Client: The target is a YolD-like family protein from Shouchella: GELDDDRWWKIGEIIMDALNHTLVVRLTYWQDGYYIDKDCHIYKVDELNKRIRIEYGPSDDSKREWIDTRVIYDVQLV

The starting nanobody, numbered sequentially, is: QVQLQESGGGLVQPGGSLRLSCAASGSTSSKYKMGWYRQTPGNQRELVATITDRGSTDYADSLKGRFTISRENAENTVYLQMNSLKPEDTAIYYCKYMQPIGFLIFAVYWGQGTQVTVSS

Predicted structure:
């Protein structure tokens, strides 16, 4: 519906802006029965496998992780 | 691949009007979001207005009422009607086109930009 469309466009736009401009986001996603919040930046997009690669943690010990876009609940600029 | 052709910029006196247009061509989608952003030297691009294929619009709060975004019935061409122009509206105006290529994954395209100058 329209509400789904508006939210969908907004989340997607934030993802692409964050990727292109190396912005930090708060990503909320479903994992193992819980919603998880993570402050990260989006490093790469894999359109074929429908996933984004995030980077988080301290600058001298950063971690990278693939997140399936289908589990993403929300994305906000921090 | 999508190509954007912008037109309609130029020099206008304060209080005047301009109409910008942006036509998207190539491998376009029936599902898209198009819009206009503007940029002055040394500053980030800022939202002006967007419109989706379903007609849903969004505007920068400060520009609402003076600027109107619209689209052609056929598709993939959007217009920005700019009325009551002020010197503060002087900027390069960029067209942006987004289309889905996956779930929450989008292709994003930008135009070359068109200069709008409001000066007496």

Every structure and effect on binding here is a computational prediction, not a measurement.

Binder V108, in CDR3, packs against target M16. Tell me plainly whether V108I helps or harms binding.

Consultant: It is predicted to help, making this the incumbent. I108 still meets M16, and its extra carbon probably covers that greasy side chain better. Binder S56 loses its hydrogen bond to target D6.

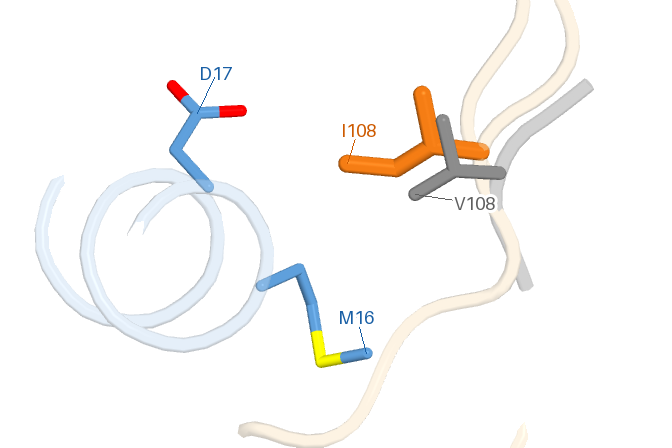
V108I near target M16 and D17, with the old side chain gray, the new one orange and target residues blue. These views use one predicted model apiece and draw its polar contacts as dashes; only those that persist from model to model count as bonds in the text.

Client: CDR3's I101 rests on target E47. Does I101L lose or gain affinity relative to the incumbent?

Consultant: It loses predicted affinity. L101 also rests on E47, so the contacts don't explain the drop.

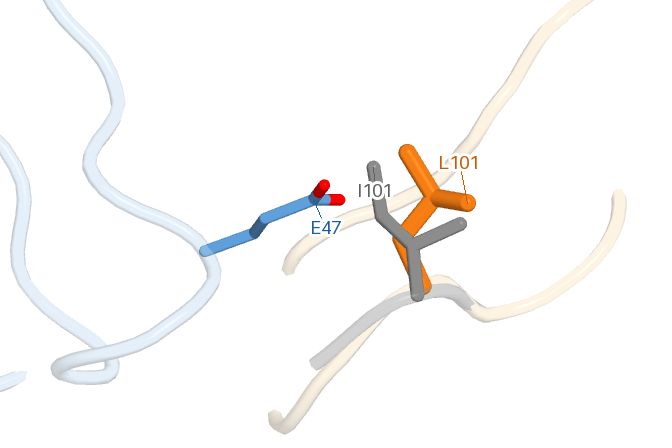
I101L near target E47.

Client: S56, in CDR2, now only grazes target E2. How would you describe the impact of S56A?

Consultant: Negligible, by the prediction, so the incumbent stays. A56 has no lasting target contact, which suggests the serine hydroxyl contributes little.

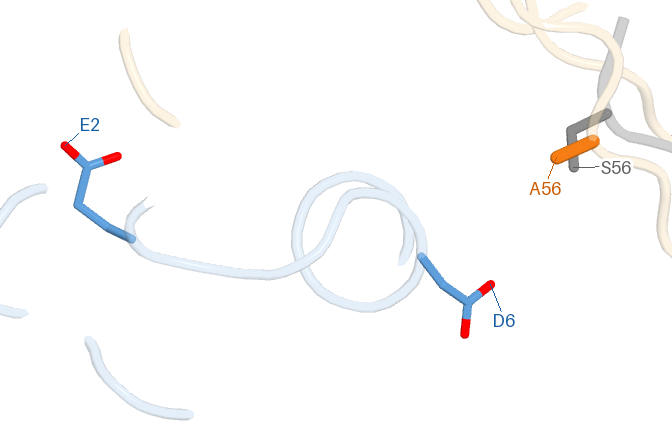
S56A near target E2 and D6.

Client: CDR1's K31 forms a salt bridge with target D5 and lies against W8 and W9. CDR3's L104 touches target W8, I11 and I72. How does K31W with L104Y change binding?

Consultant: It severely erodes predicted binding, leaving no reliable pose. Losing the charge opposite D5 or crowding a hydrophobic patch with tyrosine could be responsible; this design can't separate them.

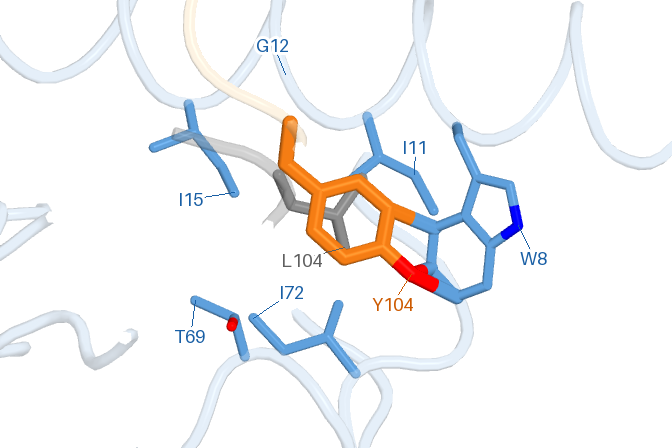
L104Y near target W8, I11, I15 and I72.

Client: Back at binder S56, which brushes target E2, does S56N help or harm?

Consultant: Neither, really, in the model, and it isn't kept. N56 merely skims target D5, apparently too peripheral to matter.

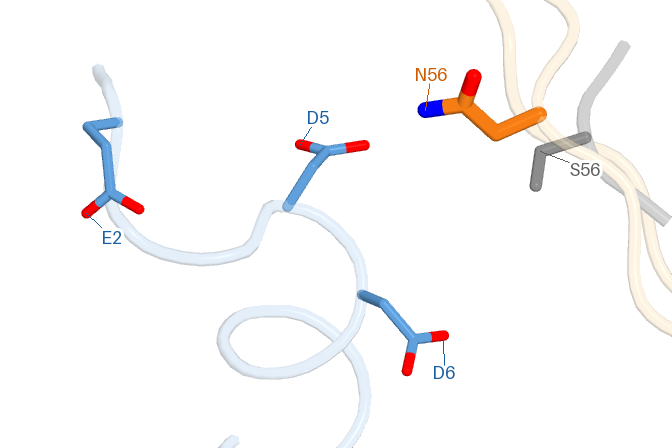
S56N near target E2, D5 and D6.

Client: Binder K33 touches target W9, M98 touches W9 and E13, and I105 touches V45, E47 and T69. Does combining K33G, M98H and I105Q lose or gain affinity?

Consultant: It loses a great deal of predicted affinity, and no dependable pose emerges. Removing one side chain and making two others polar plausibly strips away hydrophobic packing, though no single mutation can be blamed.

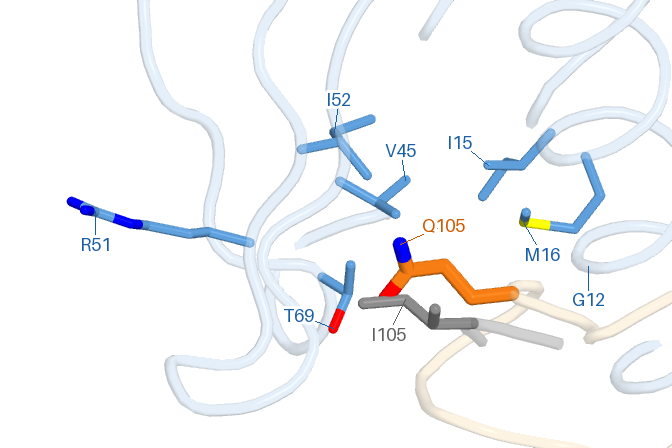
I105Q, overlaid on the earlier design's pose, near target I15, M16, V45 and T69.

Client: What is the impact of S56T, given the serine's glancing contact with target E2?

Consultant: Most likely negligible, so serine stays. T56 finds no steady partner. With alanine, asparagine and threonine all computed to be neutral, this position seems tolerant.

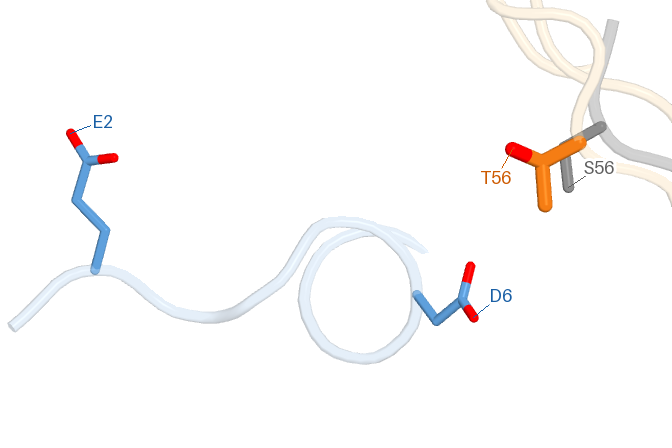
S56T near target E2 and D6.

Client: CDR3's I105 sits against target V45, E47 and T69. Explain briefly how I105Y changes binding.

Consultant: It sharply erodes modelled binding. Y105 retains only E47. Despite new contacts elsewhere, binder Y37 loses its hydrogen bond to target E13, and binder F103 its backbone hydrogen bond to T69. The ring is probably too large and shifts the binder.

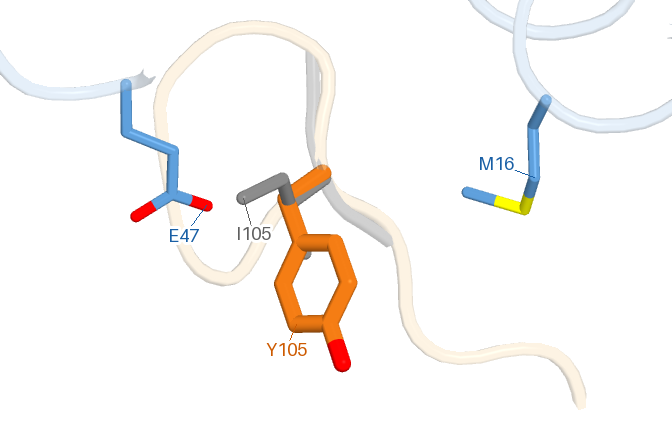
I105Y near target M16 and E47, with the old binder overlaid on the new pose.

Client: Binder K31 pairs with target D5 and leans on W8 and W9. Does K31F alone help or harm?

Consultant: It is predicted to harm greatly, with no trustworthy pose. Phenylalanine, like tryptophan earlier, can't form the salt bridge, which suggests that charge matters more here than a ring beside the target's tryptophans.

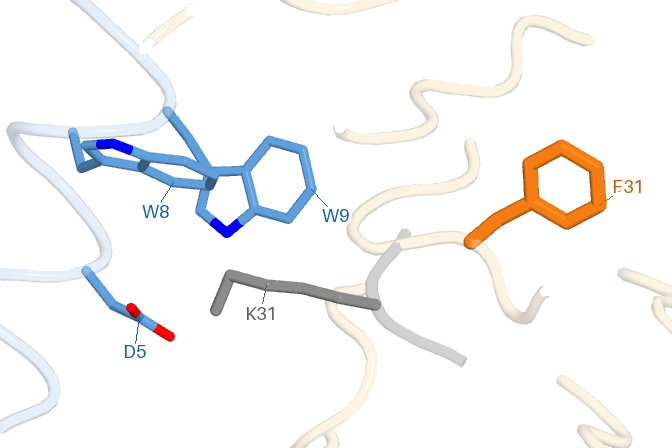
K31F, overlaid on the earlier design's pose, near target D5, W8 and W9.

Client: And K31R, replacing that same lysine against target D5, W8 and W9: does it lose or gain affinity?

Consultant: It gains predicted affinity and becomes the incumbent. R31 keeps the salt bridge, and binder R54 now packs against D5 too. Arginine's broad, charged tip may engage the carboxylate better.

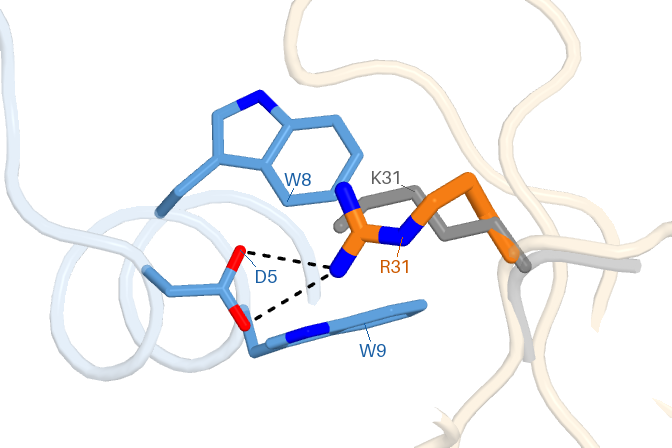
K31R near target D5, W8 and W9.

Client: Binder I101 still rests on target E47. How would you describe I101L in this incumbent?

Consultant: Negative again, according to the prediction. L101 keeps E47, but binder L104 loses contact with target T69. The different branching may nudge the loop.

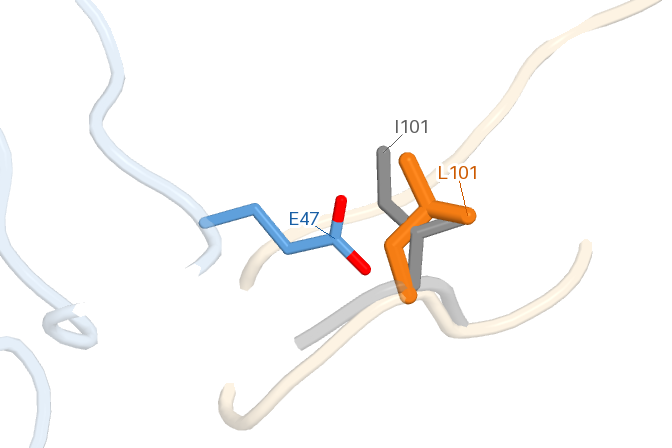
I101L beside target E47.

Client: CDR1's Y32 hardly reaches target W9, and CDR3's G102 hardly reaches E47. How does Y32R with G102T change binding?

Consultant: It boosts predicted binding, and both carry forward. R32 stays marginal, while T102 packs against target E47 and K50, and binder K96 gains a salt bridge to target D17. Threonine may fill space that glycine leaves empty, but neither mutation is isolated.

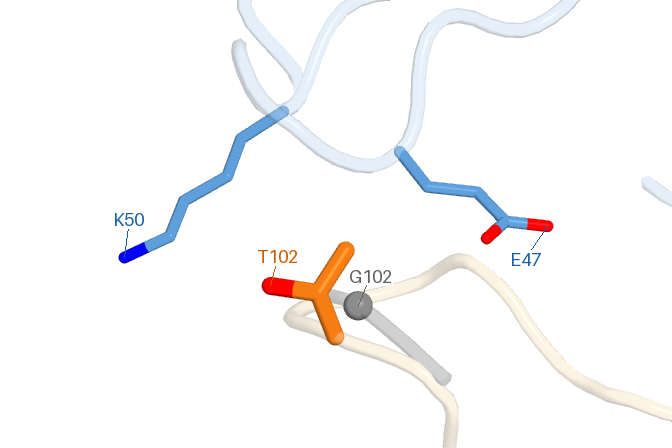
G102T near target E47 and K50.

Client: CDR2's D53 lies near the like-charged target D5. Binder I101 touches E47, and F106 touches W8, W9 and G12. Do D53T, I101L and F106L together help or harm?

Consultant: They help, in the prediction, giving a new incumbent. T53 makes no steady contact, L101 stays on E47, and L106 adds target E13 and M16 to phenylalanine's partners. The salt bridges from binder K33 to E13 and K96 to D17 disappear. Less repulsion and a better fit along the target helix could explain the gain. I101L, unfavorable alone, may just be a passenger.

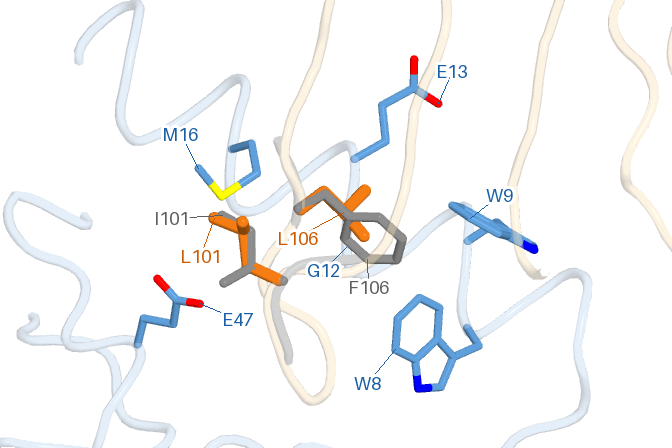
F106L and I101L near target W8, W9, G12, E13, M16 and E47.

Client: Binder L104 nestles among target L3, W8, I11 and I72. Does L104I lose or gain affinity?

Consultant: It loses heavily, as computed. I104 trades L3 and I11 for I15 and T69, and binder F103 loses its backbone hydrogen bond to T69. Branching nearer the backbone probably reseats the loop, so shape seems to matter as well as greasiness.

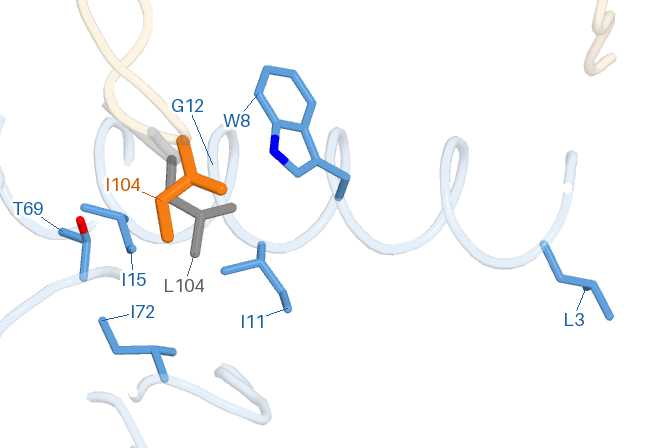
L104I near target L3, W8, I11, I15, T69 and I72.

Client: Binder F103 packs against target W8, T69 and R70, with that backbone bond to T69, and I108 touches M16. What is the impact of F103R with I108L?

Consultant: Negative, the prediction says, so neither is kept. R103 still hydrogen-bonds to T69 but leaves W8, while L108 stays on M16. Losing aromatic packing and putting a positive charge beside target R70 may hurt, though I108L could contribute.

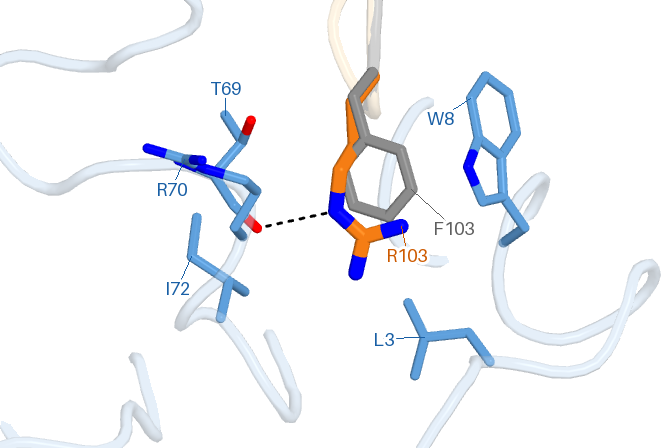
F103R near target W8, T69 and R70.

Client: CDR1's K33 lies against target W9. How does K33F change binding?

Consultant: It erodes expected binding badly. F33 still touches W9, but binder L106 loses target E13. Lysine pairs with E13 in some models, so a neutral ring may suit this acidic neighborhood poorly.

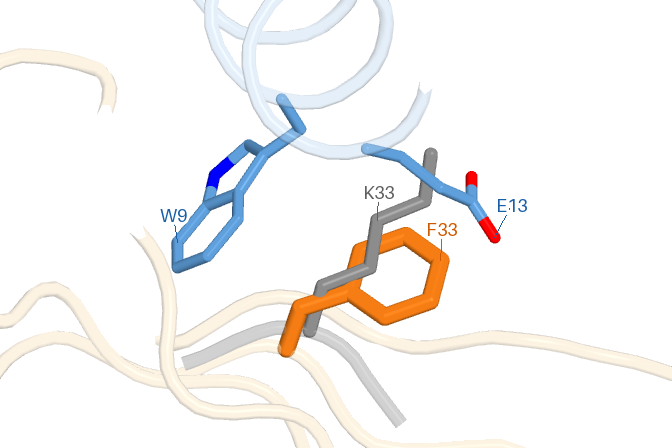
K33F near target W9 and E13.

Client: Binder R54 packs against target D5, K96 forms a salt bridge with E13, and I108 touches M16. Do R54Y, K96R and I108N help or harm?

Consultant: Together they do major harm to predicted binding. Y54 stays on D5, but R96 and N108 lose steady contact, and binder L104 lets go of target L3 and I72. Losing the salt bridge and the cover on M16 may both count.

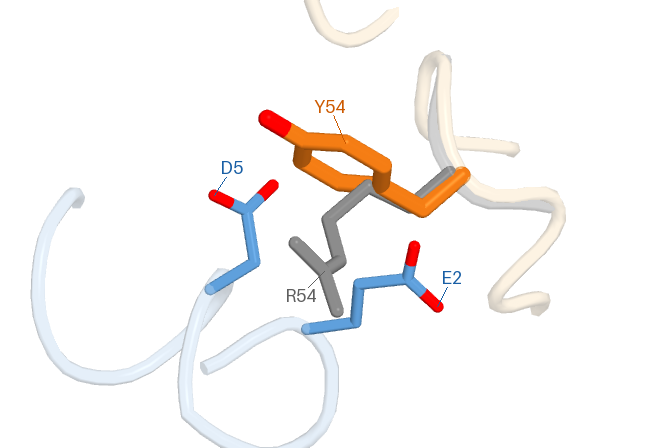
R54Y near target E2 and D5, with the old binder overlaid on the new pose.

Client: Binder R31 pairs with target D5 and touches W8 and W9. L104 meets L3, W8, I11 and I72, and I105 meets V45 and T69. Does combining R31M, L104I and I105V lose or gain affinity?

Consultant: It loses much of its predicted affinity. M31 keeps the tryptophans but not the salt bridge, I104 drops L3, and V105 keeps its partners. L104I is very costly alone, so the others' share is unclear.

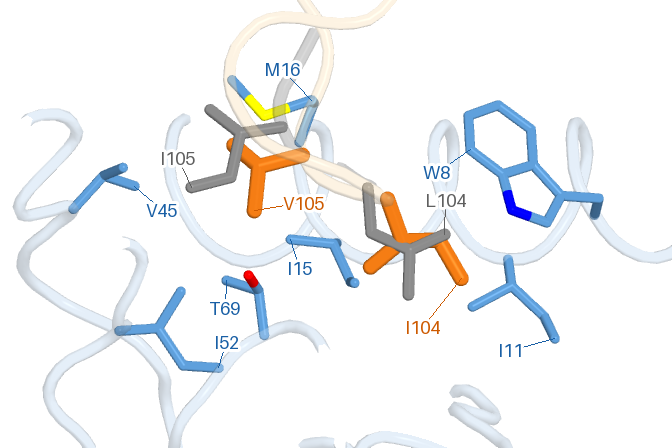
L104I and I105V near target W8, I11, V45 and T69.

Client: Binder T102 touches target E47 and K50, and L106 spans W8, W9, G12, E13 and M16. How would you describe T102Y with L106I?

Consultant: Strongly negative, as modelled. Y102 loses E47 and I106 loses M16. Either the bulky ring or the altered branching could spoil the fit.

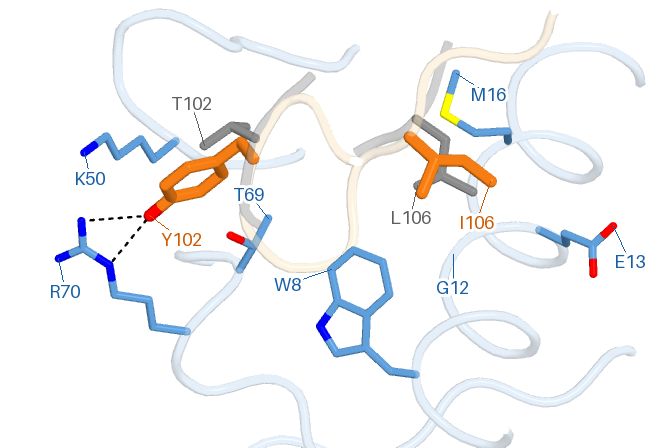
L106I and T102Y near target W8, G12, E13, M16 and K50.

Client: Which design is best overall, and what does this target want?

Consultant: The best carries K31R, Y32R, D53T, I101L, G102T, F106L and V108I. It is predicted to bind far better than the start, with a confidently modelled interface: QVQLQESGGGLVQPGGSLRLSCAASGSTSSRRKMGWYRQTPGNQRELVATITTRGSTDYADSLKGRFTISRENAENTVYLQMNSLKPEDTAIYYCKYMQPLTFLILAIYWGQGTQVTVSS

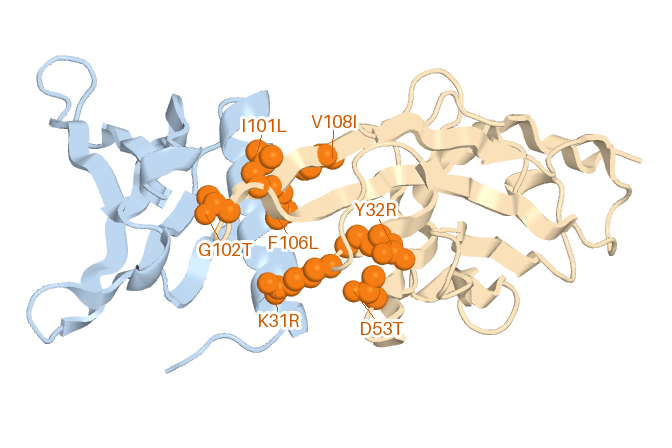
The whole final complex, with the target pale blue, the binder pale orange and side chains that differ from the start as orange spheres.

Consultant: The predictions favor a closely fitted, hydrophobic CDR3 with charged and polar partners around it. In the binder, that means F103 against target W8, T69 and R70, leucine at 104 among L3, W8, I11 and I72, and isoleucine at 105 on V45 and T69. Isoleucine at 108 covers target M16, and M98 and P100 lie on W9. Leucine at 106 and threonine at 102 appear suitable, though each arrives with other mutations.

For the target's acidic residues, they favor arginine at binder 31 opposite D5, lysines at 33 and 96 near E13, and framework Y37 hydrogen-bonded to E13. Binder position 56 tolerates small substitutions.

They argue against aromatic rings at binder 31, 33 and 105, and possibly against a negative charge at 53, beside target D5. Even swapping leucine and isoleucine calls for care, especially at 104.